# Side-chain requirements for a nanobody against a YD repeat-containing protein

An exposed tyrosine marked the binding site on the target, a YD repeat-containing protein from Rhodobacterales. Its ring lay on a surface of β-strands, among small nonpolar side chains and scattered charges.

Target sequence: MSNIWTCDGDAAGEQWMGLFNAAGISRVRKVDREFQWLETILMNPVRTERMIVPAPDPENITELLETGADTYDFTIEQPDGSFERYVGYDRLTGDTTVIDDVVLDNTAYAYDVVNEAGEIVRSREGRQFISRDLRIFLFGESWDKSTPENVFSALPVEFLELGEVGFFPNQPLYDCGATMSSYEVSQ

Starting nanobody (VHH) sequence: QLQLVESGGGLVQAGGSLRLSCTASGFTAFMGWFRQGPGKEREFVASIFRIDDSTNYADSVKGRFTISRDNAKNTLYLQMNSLKSEDTAVYYCAATTSPKGLVRTRPDDFDYWGKGTRVTVSS

A model of the two together, with the target as the first chain:
């Protein structure tokens, strides 16, 4: 499950995402209008990851939607002060998917994560969805490139708005409003 | 500093085959092969995008040459089959660490270059 919200003090197009697992909230991520990972707060224990701004080739939803592809090259500072570089792309497949009356564009992605020594520490491939209206990615499927048979899946099945049964607003402190809840089927 | 080391060049008869290798000392997003014949500019031969293994080939080599890589060895290969006298050149391994553009076919698209390995195709 995930919750999406906005806060009045944030820049236009910035959004927060709360991601949940069976043990409760696992992370909170702030993204901008282009879906750059500005800040991630990991839970249990609380730790912070932060994107290094400016990136050489930041994530760019505008480019993806206009041209069908977006390459990215950006660095995240880890909680221990080390750096991980994300190098990859998103691509529109040309297909759309309707889930709970919401029309989504299908995407494919691949990326490598590179440490400070220039070594690849993980490689991910997968499929996602993009909401044009919300300018967010929704998870679908992913796998490590070295073990493609081990697919992790969390496909969206239901979207909820304020006032619907099962809507779970994450009530952040100070001037924030819930936008959407997303429920997934995990494997 | 990223370094590229080619090997596998030599003398071969027309219709023969060679396999070139290039080992990179670190991460690459794109790798490729270029060649320079006598008195000519460097020309594109083939490239591979490491992230998804997608490939591109010059028309003059399409169907005869195959680019591939071994991720465990951080090594790029060029399998050259049905060699012709016009394939005679110094072959250069090239790389960049940027994924930008998704397709890299020009010398200016690559930041790092090997010293080259000579291929001579005798008639």
């Amino acid at each position: 499950m995930s919750n999406i919200w906005t806060c009045d003090g944030d820049a236009a197009g910035e959004q927060w995402m709360g991601l949940f697992n069976a043990a409760g909230i696992s992370r909170v991520r702030k993204v901008d209008r282009e879906f750059q990972w500005l800040e991630t707060i990991l839970m249990n224990p609380v730790r912070t990851e932060r994107m290094i701004v400016p990136a050489p080739d930041p994530e760019n939803i505008t480019e993806l939607l206009e041209t069908g592809a977006d390459t990215y090259d950006f660095t995240i500072e880890q909680p221990d002060g080390s750096f991980e570089r994300y190098v990859g792309y998103d691509r529109l497949t040309g297909d759309t998917t309707v889930i709970d009356d919401v029309v989504l564009d299908n995407t494919a992605y691949a990326y490598d994560v590179v440490n400070e020594a220039g070594e690849i520490v993980r490689s991910r491939e997968g499929r996602q969805f993009i909401s044009r209206d919300l300018r967010i990615f929704l998870f679908g499927e992913s796998w490590d490139k070295s073990t493609p048979e081990n697919v992790f899946s969390a496909l969206p099945v239901e979207f909820l708005e304020l006032g619907e049964v099962g809507f779970f607003p994450n009530q952040p402190l100070y001037d924030c409003g819930a936008t959407m809840s997303s429920y997934e089927v995990s494997q | 500093q990223l370094q590229l080391v080619e090997s596998g060049g030599g003398l071969v008869q027309a219709g023969g085959s060679l396999r070139l290798s290039c080992t990179a000392s670190g991460f690459t997003a794109f790798m490729g092969w270029f060649r320079q014949g006598p008195g000519k500019e460097r020309e594109f031969v083939a490239s591979i995008f490491r992230i998804d293994d997608s490939t591109n080939y010059a028309d003059s080599v399409k169907g005869r040459f195959t680019i591939s890589r071994d991720n465990a060895k951080n090594t790029l290969y060029l399998q050259m089959n049905s060699l012709k006298s016009e394939d005679t050149a110094v072959y250069y391994c090239a790389a960049t660490t940027s994924p930008k553009g998704l397709v890299r076919t020009r010398p200016d698209d690559f930041d790092y270059w090997g010293k080259g390995t000579r291929v001579t195709v005798s008639s």

All structures and binding effects described here were computed and would need experimental confirmation. Numbering is sequential along each chain and follows no antibody scheme.

In the starting model, binder residues F49, I51, D52 and L102 surrounded that tyrosine, Y89. The binder's F27 covered a patch including target V87, V114 and I120, while its R50 paired with target D112. Each round was compared with the baseline, the best design up to that point.

## 1. R50K and P99Y

The binder bearing R50K and P99Y was predicted to stick to the target less well than the starting design. R50 had formed a salt bridge with target D112, and P99 had rested against target T71, D73 and V87. Lysine kept the charge but lacked arginine's forked tip, and tyrosine was much bulkier than proline. The variant could not be placed reliably, and either mutation may have been responsible.

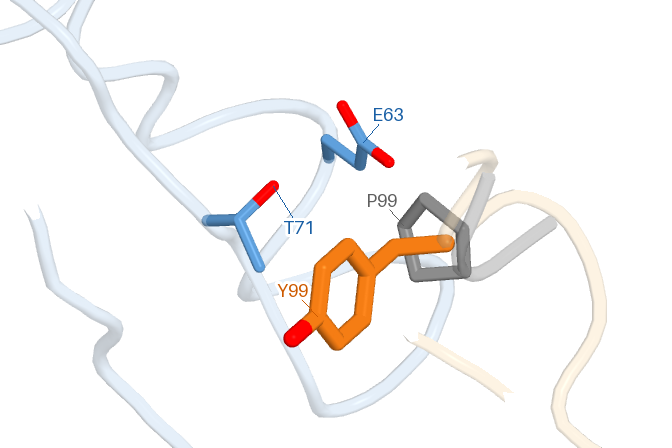
P99Y near target E63 and T71, with the old binder laid onto the new pose, the old side chain gray, the new one orange and target residues blue. Throughout, dashed lines are the polar contacts of just the one model drawn; the description keeps to bonds found in a majority of the models.

## 2. D52L

The D52L variant showed improved predicted binding and became the baseline. Both side chains lay against target Y89, but leucine probably suited the aromatic ring better than a carboxylate, which is costly to remove from water. Elsewhere, binder S98 gained a hydrogen bond to target D73, and binder K100 a backbone hydrogen bond to target D57. Some packing was lost, including that of binder F49 against Y89.

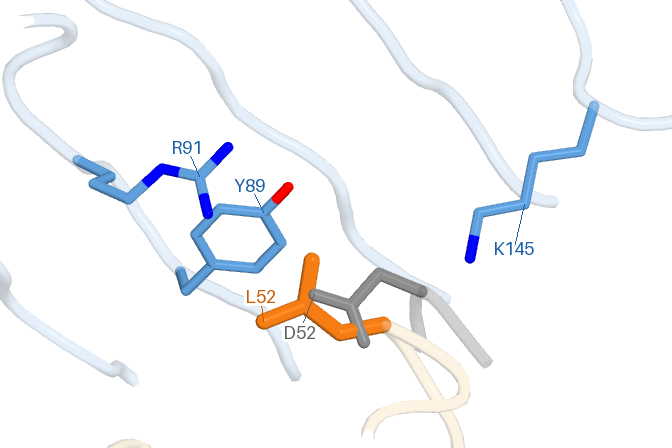
D52L beside target Y89, R91 and K145.

## 3. L52I and K100V

Owing to L52I and K100V, the modelled complex weakened greatly. L52 had leaned on target Y89, and K100 had made backbone hydrogen bonds to target D57 and T71. No dependable arrangement remained. Both replacements branch close to the backbone and may have distorted their loops, but their effects were not separated.

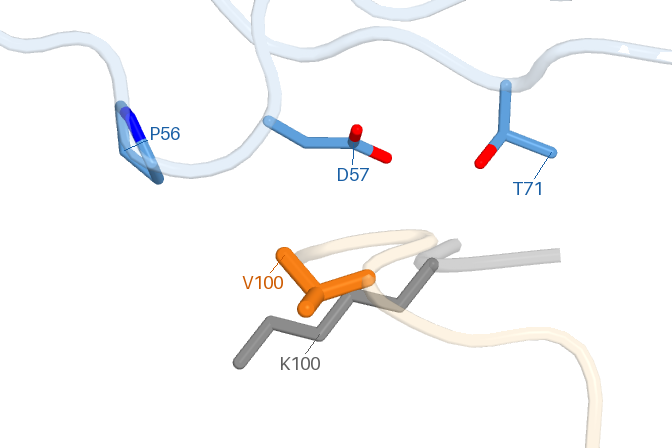
K100V with target P56, D57 and T71.

## 4. A29Y

Given A29Y, the variant was expected to fall far short of the baseline in binding. Alanine had only grazed target V87, yet tyrosine left the binder's placement uncertain. The position may have lacked room for a large ring.

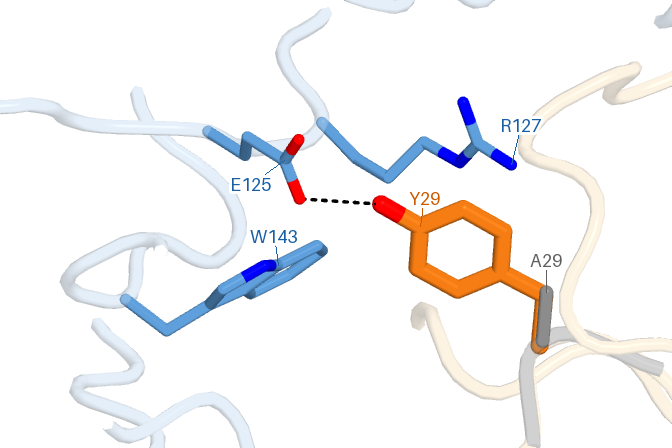
A29Y near target E125, R127 and W143, with the old binder superposed on the new pose.

## 5. R50Y and S98H

The binder carrying R50Y and S98H was predicted to hold the target far more weakly than the baseline. R50 had paired with target D112 and touched I120, while S98 had hydrogen-bonded to target D73. Losing the positive charge or crowding the serine's site could each explain why no clear binding mode emerged.

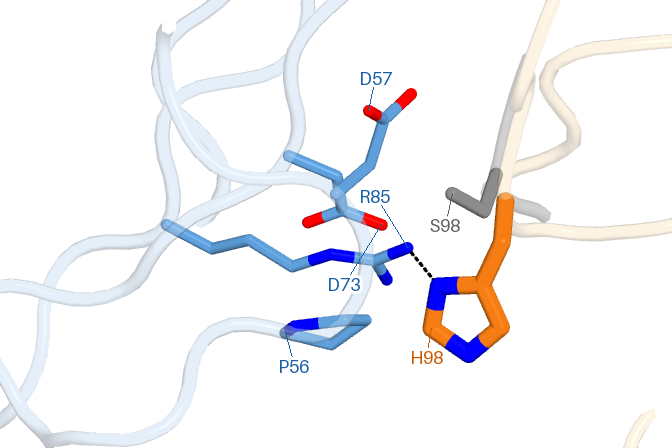
S98H among target P56, D57, D73 and R85.

## 6. T97R

The T97R variant showed essentially unchanged computed binding and was not carried forward. The backbone hydrogen bond to target R85 survived, but threonine's additional hydrogen bond gave way to a close approach of positive charges. The contacts did not explain why this was tolerated.

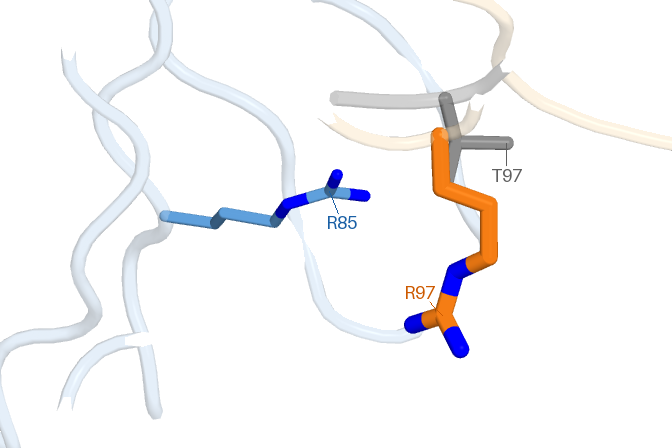
T97R beside target R85.

## 7. F27Q

With F27Q, the predicted complex became much weaker. Phenylalanine had covered target V87, V114 and I120, whereas the variant had no well-defined position. A flexible, polar glutamine was presumably a poor cover for this hydrophobic patch.

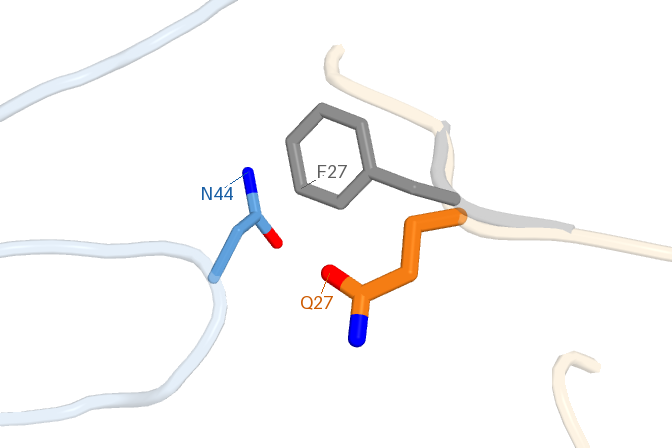
F27Q near target N44, with the old binder overlaid on the new pose.

## 8. L52G and P99K

Given L52G and P99K, binding was expected to fall far below the baseline's. L52 had contacted target Y89, and P99 target T71 and V87, but the variant could not be docked with confidence. Glycine removed a nonpolar side chain and lysine replaced a rigid ring with a mobile charge, so either could have loosened the fit.

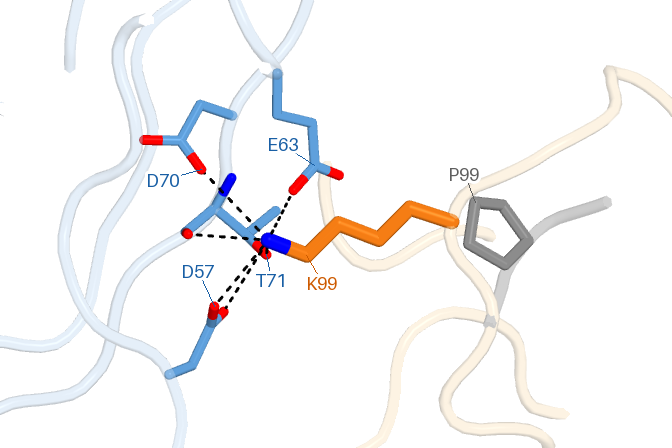
P99K near target D57, E63, D70 and T71, with the old binder laid onto the new pose.

## 9. L102D

The binder bearing L102D was predicted to stick far less well than the baseline. Leucine had nestled against target A69, T71 and Y89. Aspartate gave no reliable complex, probably because it offered less nonpolar surface and needed more hydration.

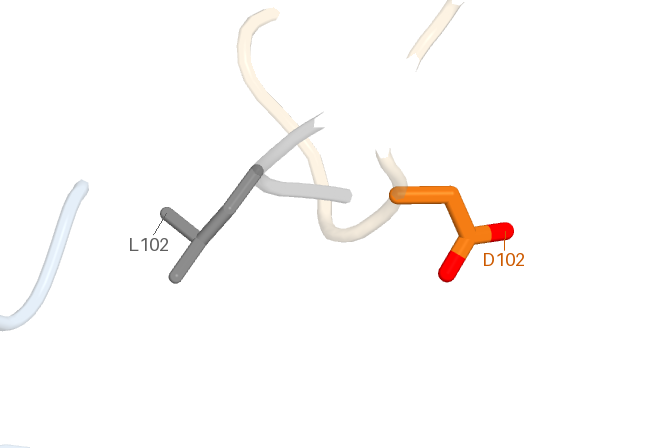
L102D, with the old binder superposed on the new pose and no target residue close enough to draw.

## 10. R50W and I51F

The variant combining R50W and I51F showed reduced predicted binding. Tryptophan could not reproduce the salt bridge from R50 to target D112. I51 had fitted against target V87, G88, Y89 and A110, with a backbone hydrogen bond to K145, and phenylalanine may have been too broad for that space. The new geometry was uncertain, and neither mutation could be singled out.

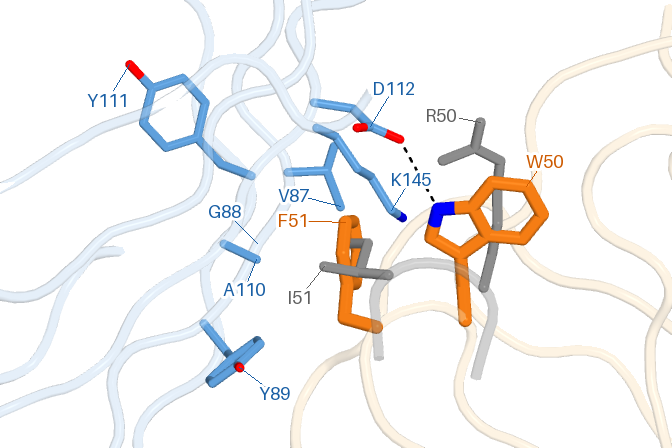
I51F and R50W with target V87, G88, Y89, A110, Y111, D112 and K145.

## 11. T97K

Owing to T97K, the modelled complex weakened sharply. Threonine had hydrogen-bonded to target R85, and lysine yielded no trustworthy placement. Repulsion from R85 could not be the whole explanation, since the equally charged arginine had been tolerated here.

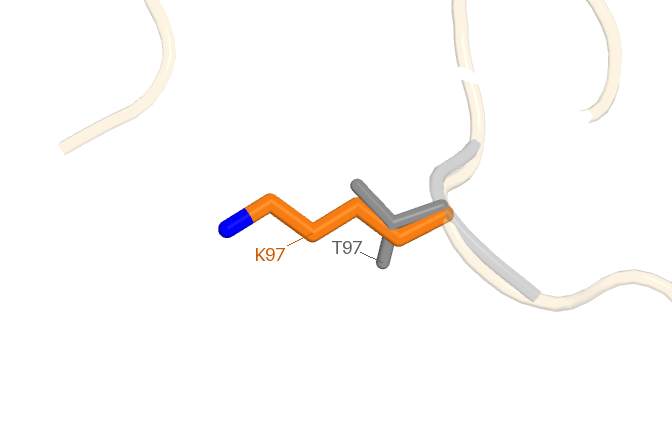
T97K, with the old binder overlaid on the new pose and no target residue within drawing range.

## 12. P99I

Given P99I, the variant was expected to trail the baseline in binding by a wide margin. Proline had sat against target T71 and V87. Isoleucine, although also nonpolar, left the binding mode unresolved, suggesting that proline's compact shape or backbone restraint mattered.

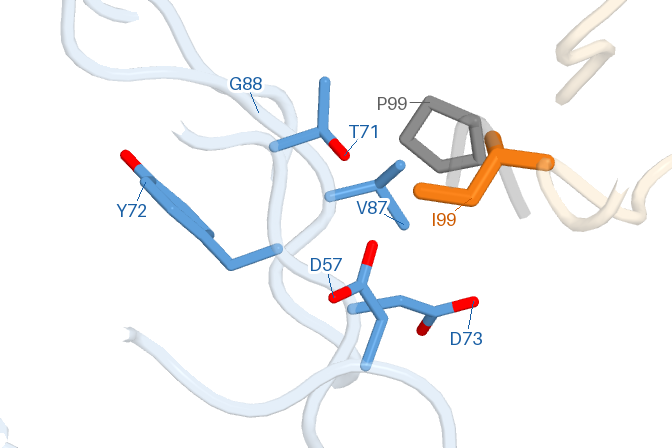
P99I among target D57, T71, Y72, D73, V87 and G88.

## 13. L102Q

The binder carrying L102Q was predicted to grip the target far less firmly than the baseline. No credible interface replaced leucine's contacts with target A69, T71 and Y89. Because neutral glutamine fared poorly, as aspartate had, lost hydrophobic packing was a likelier cause than charge alone.

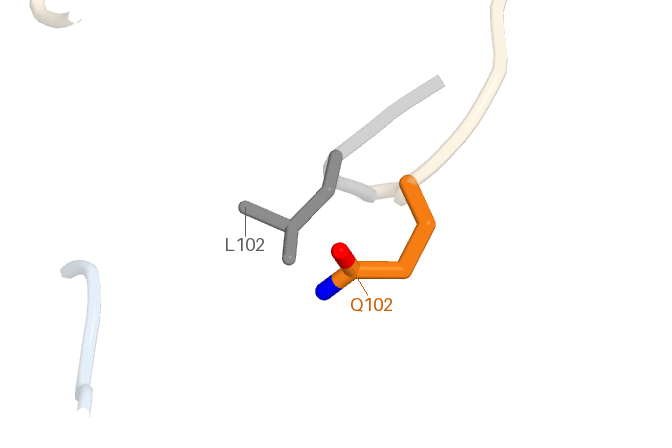
L102Q, with the old binder laid onto the new pose and no target residue near enough to show.

## 14. F49H

The F49H variant showed greatly reduced computed binding. F49 had only brushed target Y89 in the baseline, so direct contact did little to explain why the variant lacked a settled position. The phenyl ring may have supported the binder's own loop in a way that the more polar histidine could not.

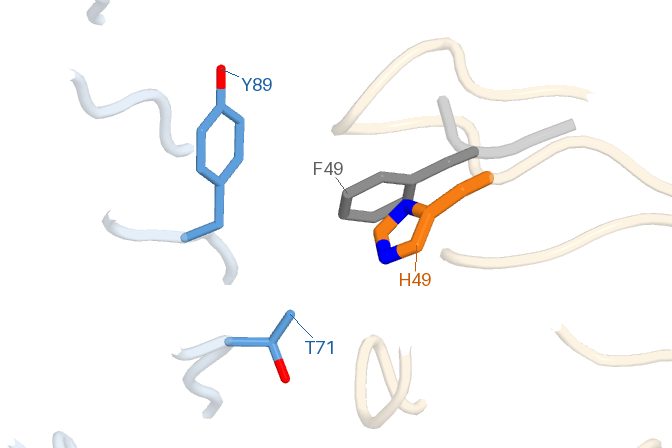
F49H beside target T71 and Y89.

## 15. L52M and R106G

Owing to L52M and R106G together, the predicted complex strengthened, and this variant became the baseline. Methionine kept the contact with target Y89, perhaps adapting to the ring more flexibly, while position 106 had no lasting target contact before or after. Binder F49 regained its packing against Y89, binder F27 reached target D112, and binder I51 exchanged target V87 for Y111. Neither mutation could be credited alone.

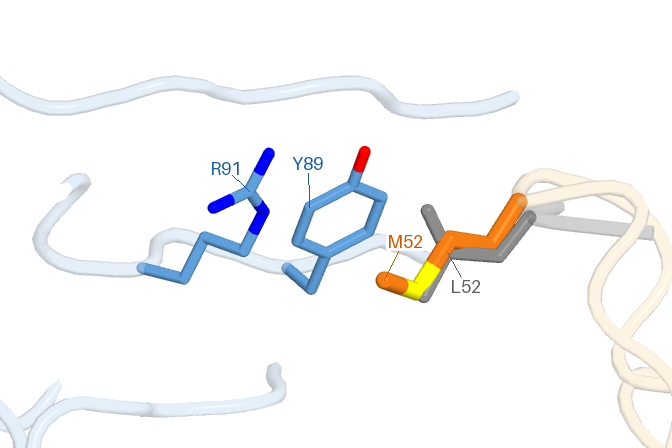
L52M beside target Y89 and R91.

## 16. P99W

Given P99W, the variant was expected to fall far short of the new baseline in binding. Proline had still rested on target T71 and V87, whereas the much larger tryptophan gave no convincing fit. This again suggested a need for a small, rigid residue.

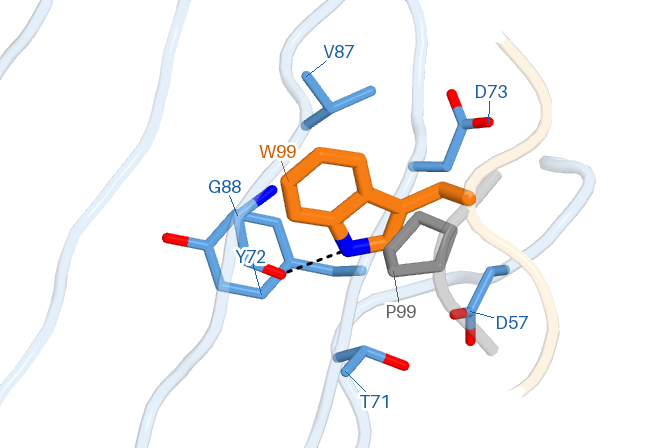
P99W among target D57, T71, Y72, D73, V87 and G88.

## 17. R104A

The binder bearing R104A was predicted to stick better than the baseline, and the mutation was kept. Neither residue contacted the target consistently, so the effect was probably indirect, perhaps through a resettling of the loop. Binder T97 gained a hydrogen bond to target R85 and binder P99 a backbone hydrogen bond to target T71, while binder L102 lost its packing against T71.

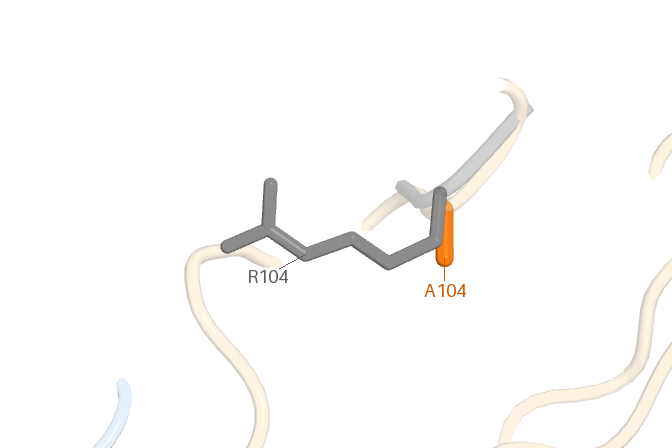
R104A, with no target residue close enough to draw.

## What the target wanted from a binder

The best design came from round 17. It differed from the start by D52M, R104A and R106G and was predicted to bind far better.

Final sequence: QLQLVESGGGLVQAGGSLRLSCTASGFTAFMGWFRQGPGKEREFVASIFRIMDSTNYADSVKGRFTISRDNAKNTLYLQMNSLKSEDTAVYYCAATTSPKGLVATGPDDFDYWGKGTRVTVSS

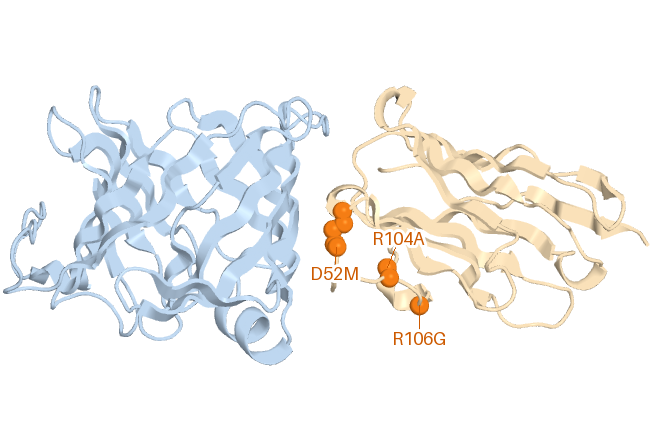
The final complex, with the target pale blue, the binder pale orange and the side chains changed by D52M, R104A and R106G as orange spheres.

The predictions favored a nonpolar collar around target Y89, built from the binder's F49, I51, L102 and a leucine or methionine at position 52. They also favored binder F27 over target V87, V114 and I120, and compact P99 against target T71 and V87. Polar contacts bordered this packing in the final model: binder R50 and D53 formed salt bridges with target D112 and K145, and binder T97 and S98 hydrogen-bonded to target R85 and D73, respectively. The case for keeping R50, I51 and S98 rested on paired mutations, and D53 was never varied.

On the binder, the predictions disfavored polar replacements at positions 27, 49 and 102, a large ring at 29, lysine at 97 and every tested substitute for P99. They favored retaining the core contacts, presenting a nonpolar side chain to the target's tyrosine in place of aspartate, and trimming the noncontacting arginine at position 104 to alanine.